# A helical minibinder against a Neurospora HNH nuclease domain-containing protein

The target was an HNH nuclease domain-containing protein from Neurospora, possibly just one domain of it, and the binder was a helical design of 89 residues.

Target sequence: MDLDLHDPDNDALTRFPIPQLAEDLSNYYAWQHALYFHLRYHGVFYFITGHEQSRWDLRWQCGDDDDGNPNPPTKHDRKNYQRRNMHAYAILFSKIGNIVPALLAAGWDGDKDSFGFRTDLLWNRVQELRQREQQDRDRDRDRAASHLGTNHSMSSRAISLTDDE

Starting design: MSKVEKELLKELIKELKEAIDKDDTAAAVIALRILKIFVELFGEDNDEDLKEIYKELKEYKEKIKKGNFEPEVKRLIKDVIKRLEALLE

Co-folded model of the target and the binder:
């Protein structure tokens, strides 16, 4: 019998810990899986996809909700949005400390000039770093493959690697 | 502040300590700004100690915005850490 299955504050962080993202991103999938679980468990997942920001922008700028009905934000709504965004932001930031130097080197300003930390933008910075690392590995693999012949001798010249852009 | 929020605050403090230990001024300033906003948003109950910590963070925001860790700034940060840790027990 588990009397506290519905006590989210006690179980999520201790039972399914998010590992620190390794500086070389070697544990990326383990980190991402645990991170997604926690973001969904706390109801803040859609801050990293930008959907919460888009819904907020619509309400803030136009006074409408997703269905097009008038629903201008109250002061309580603004504070609740800020809390939920910061909850997601804190979860994400606390588990990427090893890559903060790389994020700064890539041009992240630490959200210094923005008011209100944007979780979707921090997430995008992490994804850009991940994509850059994958591209570097792909280029290294392509150079290694082309070492067996001259430039463009591999089937990659014929295939659609440019098509997935 | 909930137990989950306290654990997150402890994790943010850990990131700040690591940045200070590495003498990484930029990372430490970022972590401190995040701590400030976290305290503002989640600690607005009747916790007088958190209110005082928040006021000190506001008062030092210009020093923090410089991005330089002069000894005075590091001392203030260490004082904030000690007071926050005392609240988290």
């Amino acid at each position: 019998m588990d009397l506290d299955l519905h006590d989210p504050d006690n179980d999520a962080l201790t039972r399914f810990p998010i590992p620190q993202l390794a500086e070389d991103l070697s544990n990326y999938y383990a980190w991402q899986h645990a991170l997604y679980f926690h973001l969904r468990y706390h109801g803040v997942f859609y801050f990293i996809t930008g959907h919460e920001q888009s819904r907020w922008d619509l309400r803030w700028q136009c006074g409408d909700d997703d269905d097009g009905n008038p629903n201008p934000p109250t002061k309580h709504d603004r504070k609740n949005y800020q809390r939920r965004n910061m909850h997601a932001y804190a979860i994400l930031f606390s588990k990427i400390g090893n890559i903060v130097p790389a994020l700064l080197a890539a041009g992240w300003d630490g959200d210094k000039d923005s008011f209100g930390f944007r979780t979707d933008l921090l997430w995008n910075r992490v994804q850009e770093l991940r994509q850059r690392e994958q591209q570097d590995r792909d280029r290294d693999r392509d150079r290694a493959a082309s070492h067996l012949g001259t430039n463009h001798s591999m089937s990659s010249r014929a295939i659609s690697l440019t098509d997935d852009e | 502040m909930s137990k989950v929020e306290k654990e997150l605050l402890k994790e943010l403090i850990k990131e700040l300590k690591e940045a200070i230990d590495k003498d990484d001024t930029a990372a430490a300033v970022i972590a401190l700004r995040i701590l400030k906003i976290f305290v503002e948003l989640f600690g607005e109950d009747n916790d007088e100690d958190l209110k005082e910590i928040y006021k000190e963070l506001k008062e030092y925001k210009e020093k923090i915005k410089k991005g330089n860790f002069e000894p005075e700034v590091k001392r203030l940060i260490k004082d904030v850490i000690k007071r926050l840790e005392a609240l988290l027990e």

The starting design laid two helices against the target. From the first, Leu8 and Leu12 rested on target Ala90 and its neighbours, while Glu11 formed a salt bridge with target Lys95. From the second, Ile30 and Ile34 met an aromatic surface around target Phe93, and Leu41 and Phe42 covered target Arg83 and Met86.

All structures and effects were computed by comparing predicted interfaces, and none was measured. Each variant was judged against its parent, the best design up to that point. Swaps always refer to the binder.

## Valine 4 to glutamine, arginine 33 to phenylalanine, isoleucine 37 to leucine

This variant was thought to be far less able to bind, and it could not be placed reliably on the target. In the parent, Val4 touched target His42, Ile37 lay on target Met86 and Phe117, and Arg33 hydrogen-bonded to the backbone of target Gly110 and Asp111. Phenylalanine cannot make those bonds, but its share of the loss was unknown.

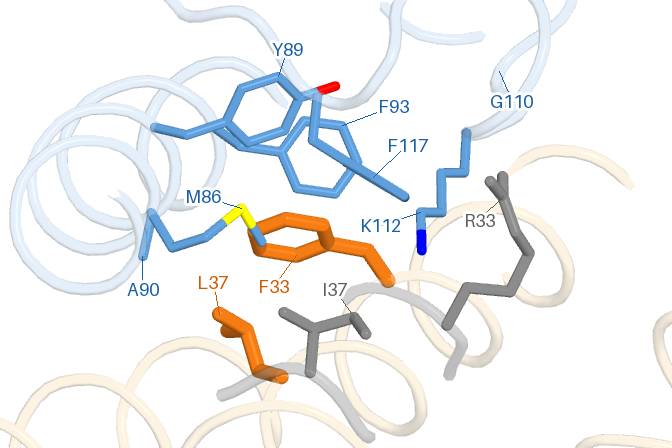
Arginine 33 to phenylalanine and isoleucine 37 to leucine near target Met86, Gly110 and Phe117, with old side chains gray, new ones orange and target residues blue. In every panel, a dashed line is a polar contact in that particular model; the discussion ignores those that don't recur across predictions.

## Leucine 12 to lysine, isoleucine 37 to valine

This pair was expected to weaken binding severely, and no trustworthy complex emerged. Leu12 had nestled against target Ala90 and Phe93, where a charged lysine would probably be costly to bury. Valine also offered less bulk than Ile37 toward target Met86 and Phe117.

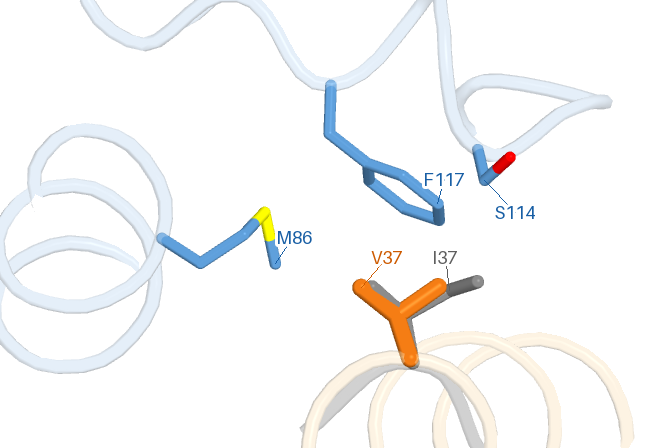
Isoleucine 37 to valine beside target Met86, Ser114 and Phe117.

## Glutamate 15 to lysine, alanine 31 to glutamine

This variant was predicted to bind much less tightly than the parent. Glu15 had hydrogen-bonded to target Gln20 and leaned on target Ser94, whereas lysine only grazed Gln20. Gln31 kept alanine's contact with target Phe93. Placing two long polar side chains near that ring may have been unfavorable.

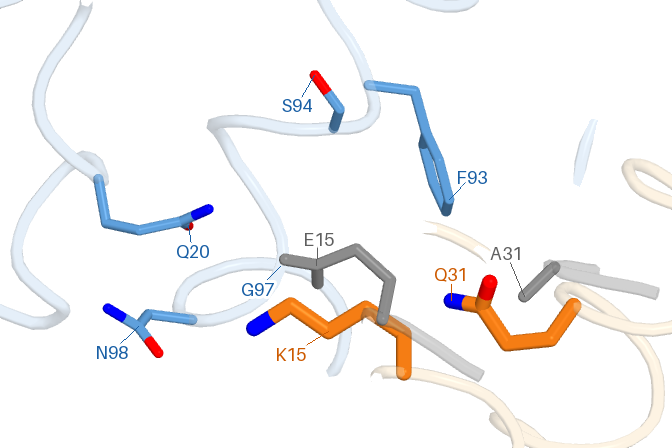
Glutamate 15 to lysine and alanine 31 to glutamine near target Gln20, Phe93 and Ser94.

## Lysine 22 to aspartate, isoleucine 34 to phenylalanine

The predicted outlook for binding was strongly negative, with no dependable binding position. Lys22 had made no lasting contact, but Ile34 had sat among target Met86, Tyr89, Phe93 and Phe117. A rigid ring may have fitted that enclosed space poorly, although the swaps were not separated.

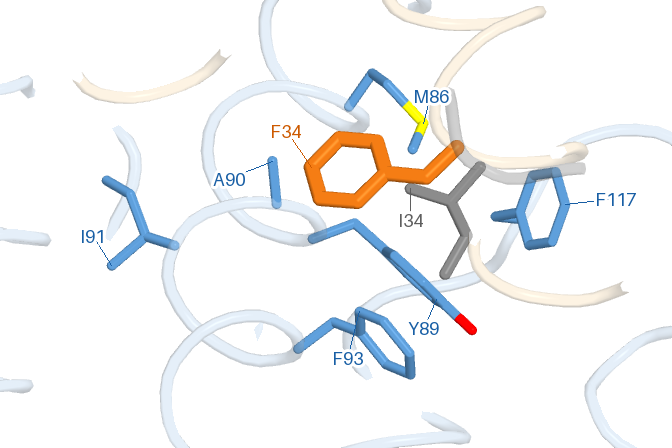
Isoleucine 34 to phenylalanine, overlaid on the parent's pose, among target Met86, Tyr89, Phe93 and Phe117.

## Leucine 12 to valine, arginine 33 to glutamate, leucine 41 to isoleucine, glutamate 44 to threonine

Predicted affinity fell steeply from the parent's, and the binder's placement became uncertain. Valine shortened the side chain facing target Ala90 and Phe93, while Glu33 put a negative charge near target Asp111. Either could have hurt. Leu41 had covered target Gln82, Arg83 and Met86, and Glu44 had no regular partner.

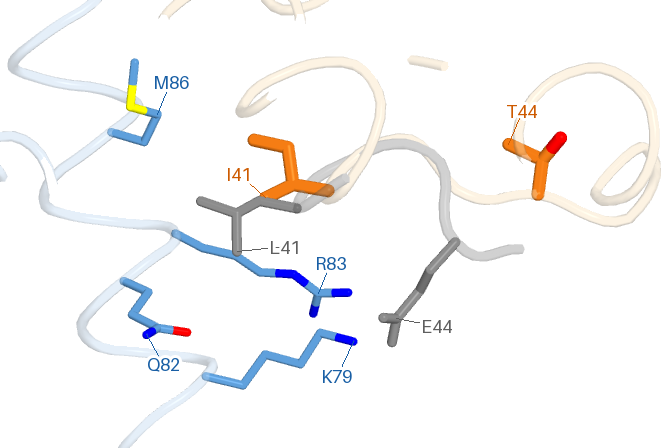
Leucine 41 to isoleucine and glutamate 44 to threonine, overlaid on the parent's pose, near target Lys79, Gln82, Arg83 and Met86.

## Glutamate 15 to isoleucine, isoleucine 37 to arginine

This variant was thought to be better able to bind, and it became the parent. Ile15 gave up the hydrogen bond to target Gln20 but added target Phe93 to its contact with Ser94, plausibly extending the hydrophobic interface. Arg37 still lay on target Met86 and Phe117, as arginine's long hydrocarbon stem allows. Binder Arg33 lost its bond to the backbone of target Asp111.

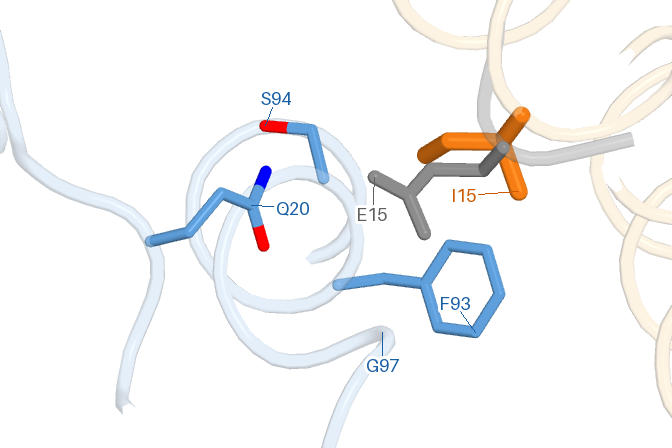
Glutamate 15 to isoleucine beside target Gln20, Phe93 and Ser94.

## Arginine 33 to isoleucine, isoleucine 34 to leucine

These swaps were expected to weaken binding greatly. Ile33 could not keep arginine's hydrogen bond to target Gly110. Leu34 retained target Tyr89 and Phe117 but lost Met86 and Phe93, and the binder shifted, pulling Leu8 off target Ala90 and Ile91. Leucine differs from isoleucine only in its branching, so shape may have mattered here.

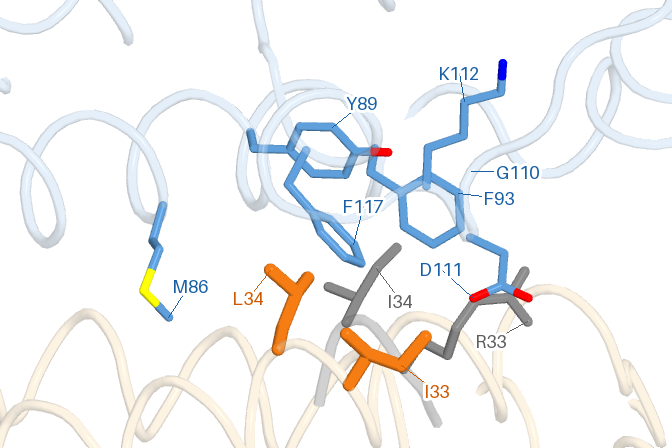
Isoleucine 34 to leucine and arginine 33 to isoleucine near target Tyr89, Phe93, Gly110 and Phe117.

## Valine 4 to alanine, isoleucine 34 to asparagine

This variant was modelled as binding far less tightly than the parent. Ala4 no longer reached target His42, and Asn34 kept only target Phe117, an amide presumably suiting the nonpolar pocket badly. The binder moved, breaking the Glu11 salt bridge and parting Leu12 from target Phe93.

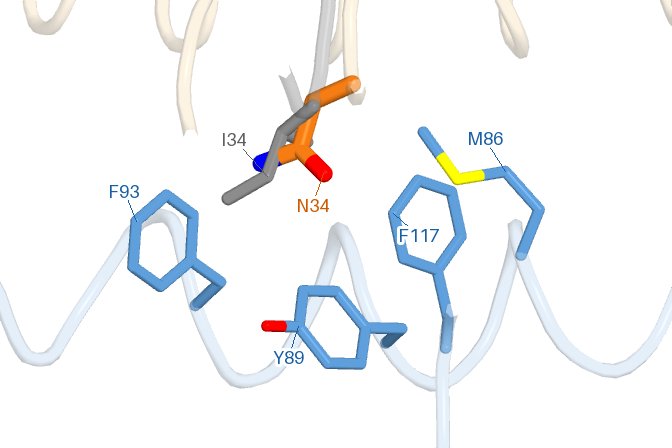
Isoleucine 34 to asparagine among target Met86, Tyr89, Phe93 and Phe117.

## Isoleucine 15 to tyrosine, phenylalanine 38 to leucine, phenylalanine 42 to histidine, lysine 65 to arginine

The computed binding outlook was sharply negative, and no credible arrangement was found. Three contacts were altered together: Ile15 on target Phe93 and Ser94, Phe38 on target Ala90, and Phe42 on target Arg83 and Met86. Lys65 had no stable contact. The loss could not be traced to one swap.

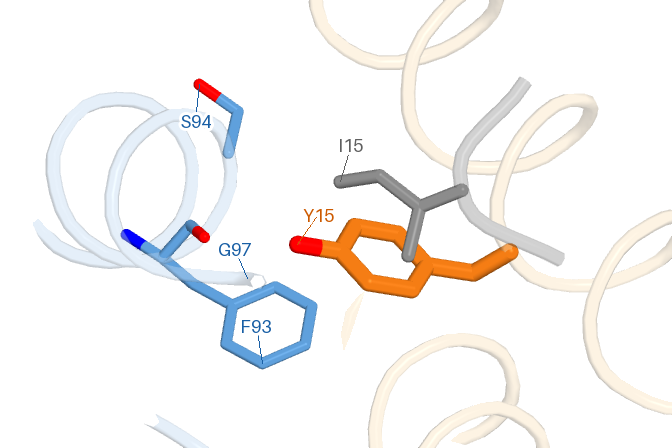
Isoleucine 15 to tyrosine, overlaid on the parent's pose, near target Phe93, Ser94 and Gly97.

## Isoleucine 15 to tryptophan, alanine 31 to tyrosine

Predicted affinity stayed close to that of the parent, which was retained. Trp15 left target Phe93, reached Gln20, Gly97 and Asn98, and hydrogen-bonded to the backbone of Ser94. Tyr31 settled on target Phe93, which alanine had only brushed, while Ile34 lost target Met86. This edge evidently had room for large rings, without rewarding them.

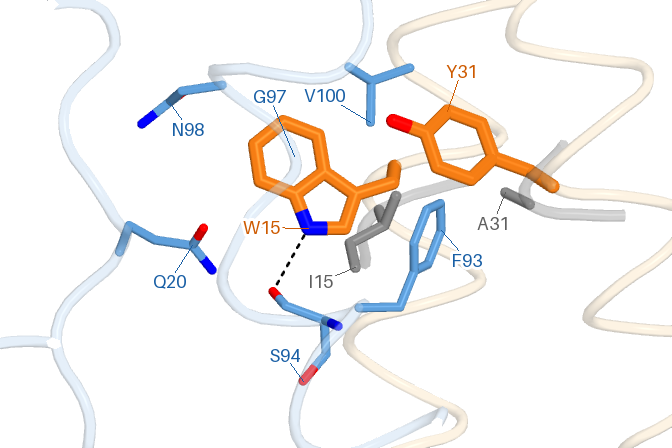
Isoleucine 15 to tryptophan and alanine 31 to tyrosine near target Gln20, Phe93, Ser94 and Asn98.

## Arginine 33 to asparagine, leucine 41 to isoleucine, phenylalanine 42 to tryptophan

This variant was thought to be about as able to bind as the parent, and was not adopted. Asn33 lost the hydrogen bond to target Gly110, and Trp42 found no steady partner. Ile41 added target Phe117 but lost a backbone bond to target Arg83. As the binder shifted, Glu7 replaced Glu11 in pairing with target Lys95, so new contacts may have offset the losses.

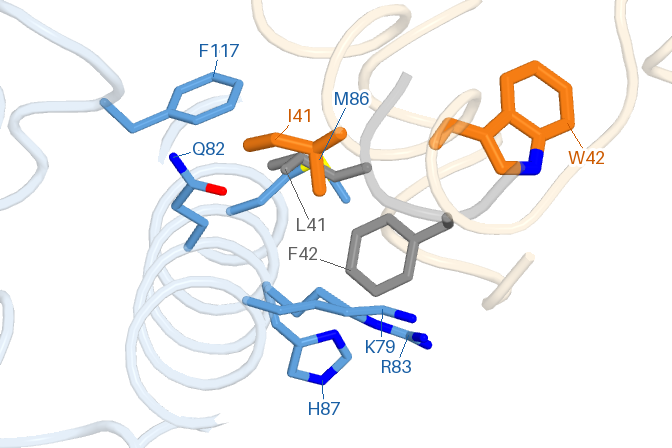
Leucine 41 to isoleucine and phenylalanine 42 to tryptophan near target Arg83, Met86 and Phe117.

## Lysine 3 to alanine, isoleucine 34 to methionine, lysine 65 to arginine

These swaps were expected to weaken binding. Ala3 abandoned lysine's contacts with target Asp7 and Asn10, and position 65 remained without a partner. Met34 touched target Trp108 and Phe117 but left Met86, Tyr89 and Phe93. The binder slid and the Glu11 salt bridge broke, suggesting that flexible methionine held it in place less well than isoleucine.

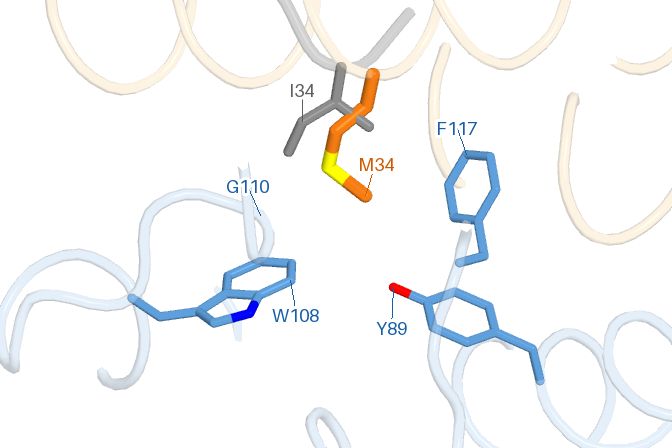
Isoleucine 34 to methionine, with the parent overlaid on the new pose, near target Tyr89, Trp108 and Phe117.

## Valine 4 to glutamine, alanine 26 to serine, phenylalanine 42 to tyrosine

This variant was predicted to bind about as well as the parent, which stayed in place. Gln4 still touched target His42, and Ser26, like alanine, only skimmed target Leu104. Tyr42 kept target Arg83 but lost Met86, and Leu12 slipped off target Phe93. Glutamine thus seemed tolerable at position 4, casting suspicion on its companions in the first variant.

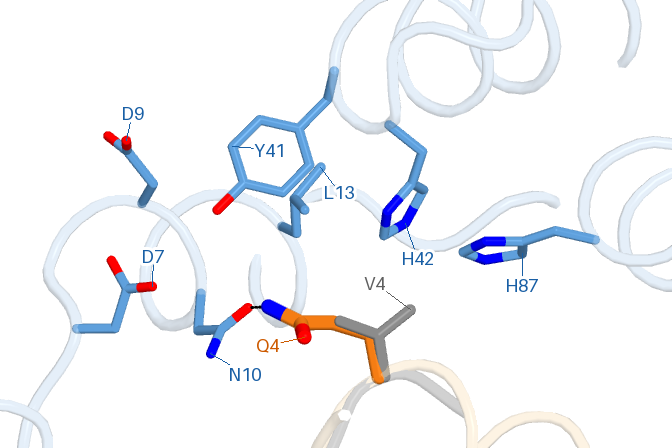
Valine 4 to glutamine near target Asn10, His42 and His87.

## Valine 29 to isoleucine, alanine 31 to threonine, leucine 41 to valine, glutamate 56 to asparagine

The predicted binding outlook was positive, and all four swaps passed into the new parent. Positions 29 and 56 still lacked steady contacts, and Thr31 only grazed target Phe93. Val41 kept its packing on target Arg83 and Met86 but lost Gln82 and the backbone bond.

Elsewhere, Glu5 gained a salt bridge to target Arg83, Phe42 reached target His87, and Phe38 took up target Met86 as Ile34 left it. The smaller valine may have let this end settle, though no swap was isolated.

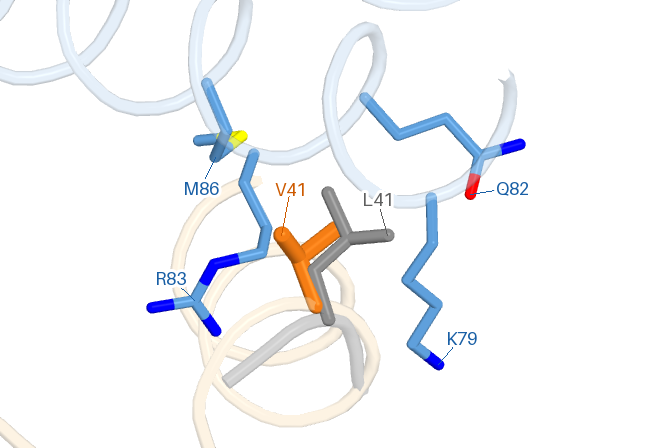
Leucine 41 to valine beside target Gln82, Arg83 and Met86.

## Glutamate 11 to aspartate, isoleucine 34 to threonine

Predicted affinity declined from the parent's. Asp11, one carbon shorter than glutamate, lost the salt bridge to target Lys95. Thr34 preserved isoleucine's branching and its contacts with target Tyr89 and Phe93, but lost Phe117. Both swaps probably sacrificed useful reach.

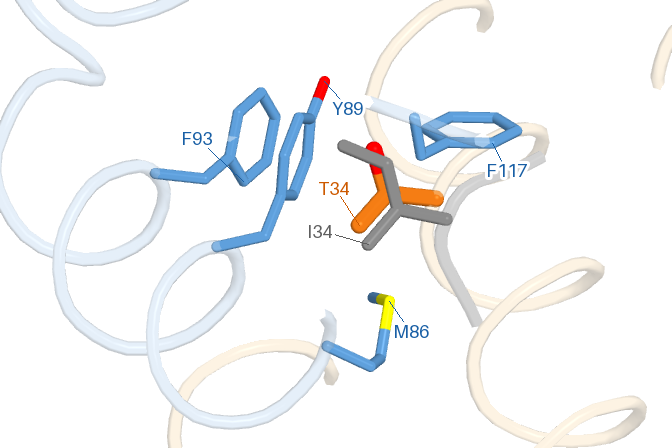
Isoleucine 34 to threonine among target Tyr89, Phe93 and Phe117.

## Valine 4 to aspartate, alanine 27 to threonine, phenylalanine 38 to alanine

This variant was thought to be better able to bind, and its swaps were kept. Asp4 added a hydrogen bond to the existing contact with target His42, a natural pairing of carboxylate and imidazole. Thr27 brushed target Val100, and Ala38 kept target Met86 while releasing Ala90.

Thr31 now rested on target Phe93 and Asp45 paired with target Lys79, although Arg33 lost its bond to target Gly110. Removing the Phe38 ring perhaps allowed a closer fit, but the gain belonged to the three swaps together.

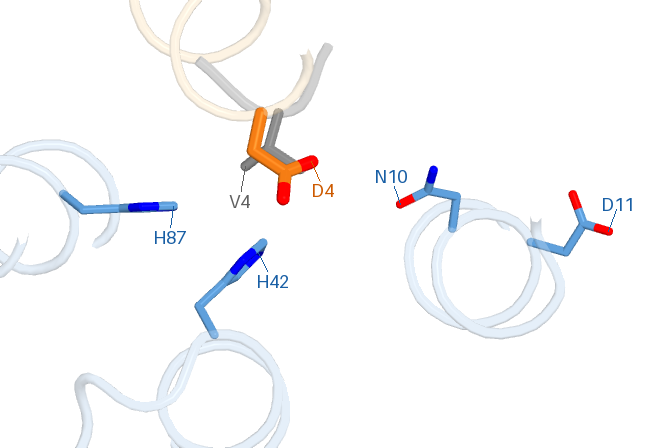
Valine 4 to aspartate near target Asn10, His42 and His87.

## What the target wants from a binder

That last variant was the best overall, with a confidently modelled interface and much better predicted binding than the start. It carried the new residues Asp4, Ile15, Thr27, Ile29, Thr31, Arg37, Ala38, Val41 and Asn56.

Final design: MSKDEKELLKELIKILKEAIDKDDTATAIITLRILKRAVEVFGEDNDEDLKEIYKNLKEYKEKIKKGNFEPEVKRLIKDVIKRLEALLE

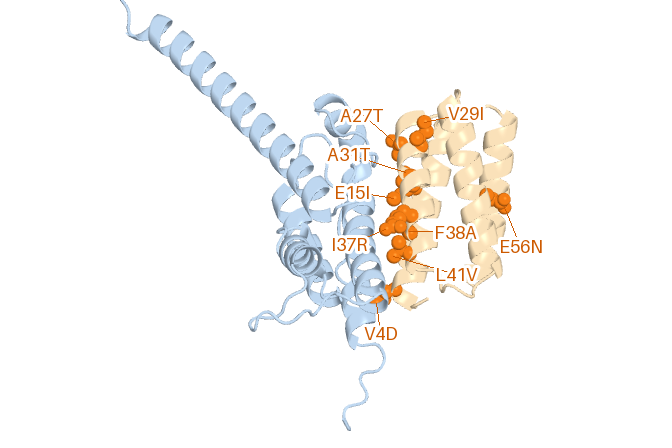
The final complex, with the target pale blue, the binder pale orange and side chains changed from the start as orange spheres.

The predictions favored a nonpolar centre, with binder Leu8 on target Ala90 and Ile91, and binder Leu12, Ile15, Ile30 and Ile34 around target Phe93. Beside it, the binder's Arg37 stem, small Ala38 and Val41, and aromatic Phe42 covered the region around target Arg83 and Met86.

At the rim they favored complementary polar groups: binder Asp4 for target His42, binder Arg33 for target Asp111, and binder Glu5, Glu11 and Asp45 for target Arg83, Lys95 and Lys79, respectively.

They argued against replacing Ile34 or Leu12, since every variant that did so fared worse, though always with other swaps present. Lysine at position 15, a shorter acid at 11, and an acidic or hydrophobic residue at 33 also appeared only in variants predicted to bind more weakly.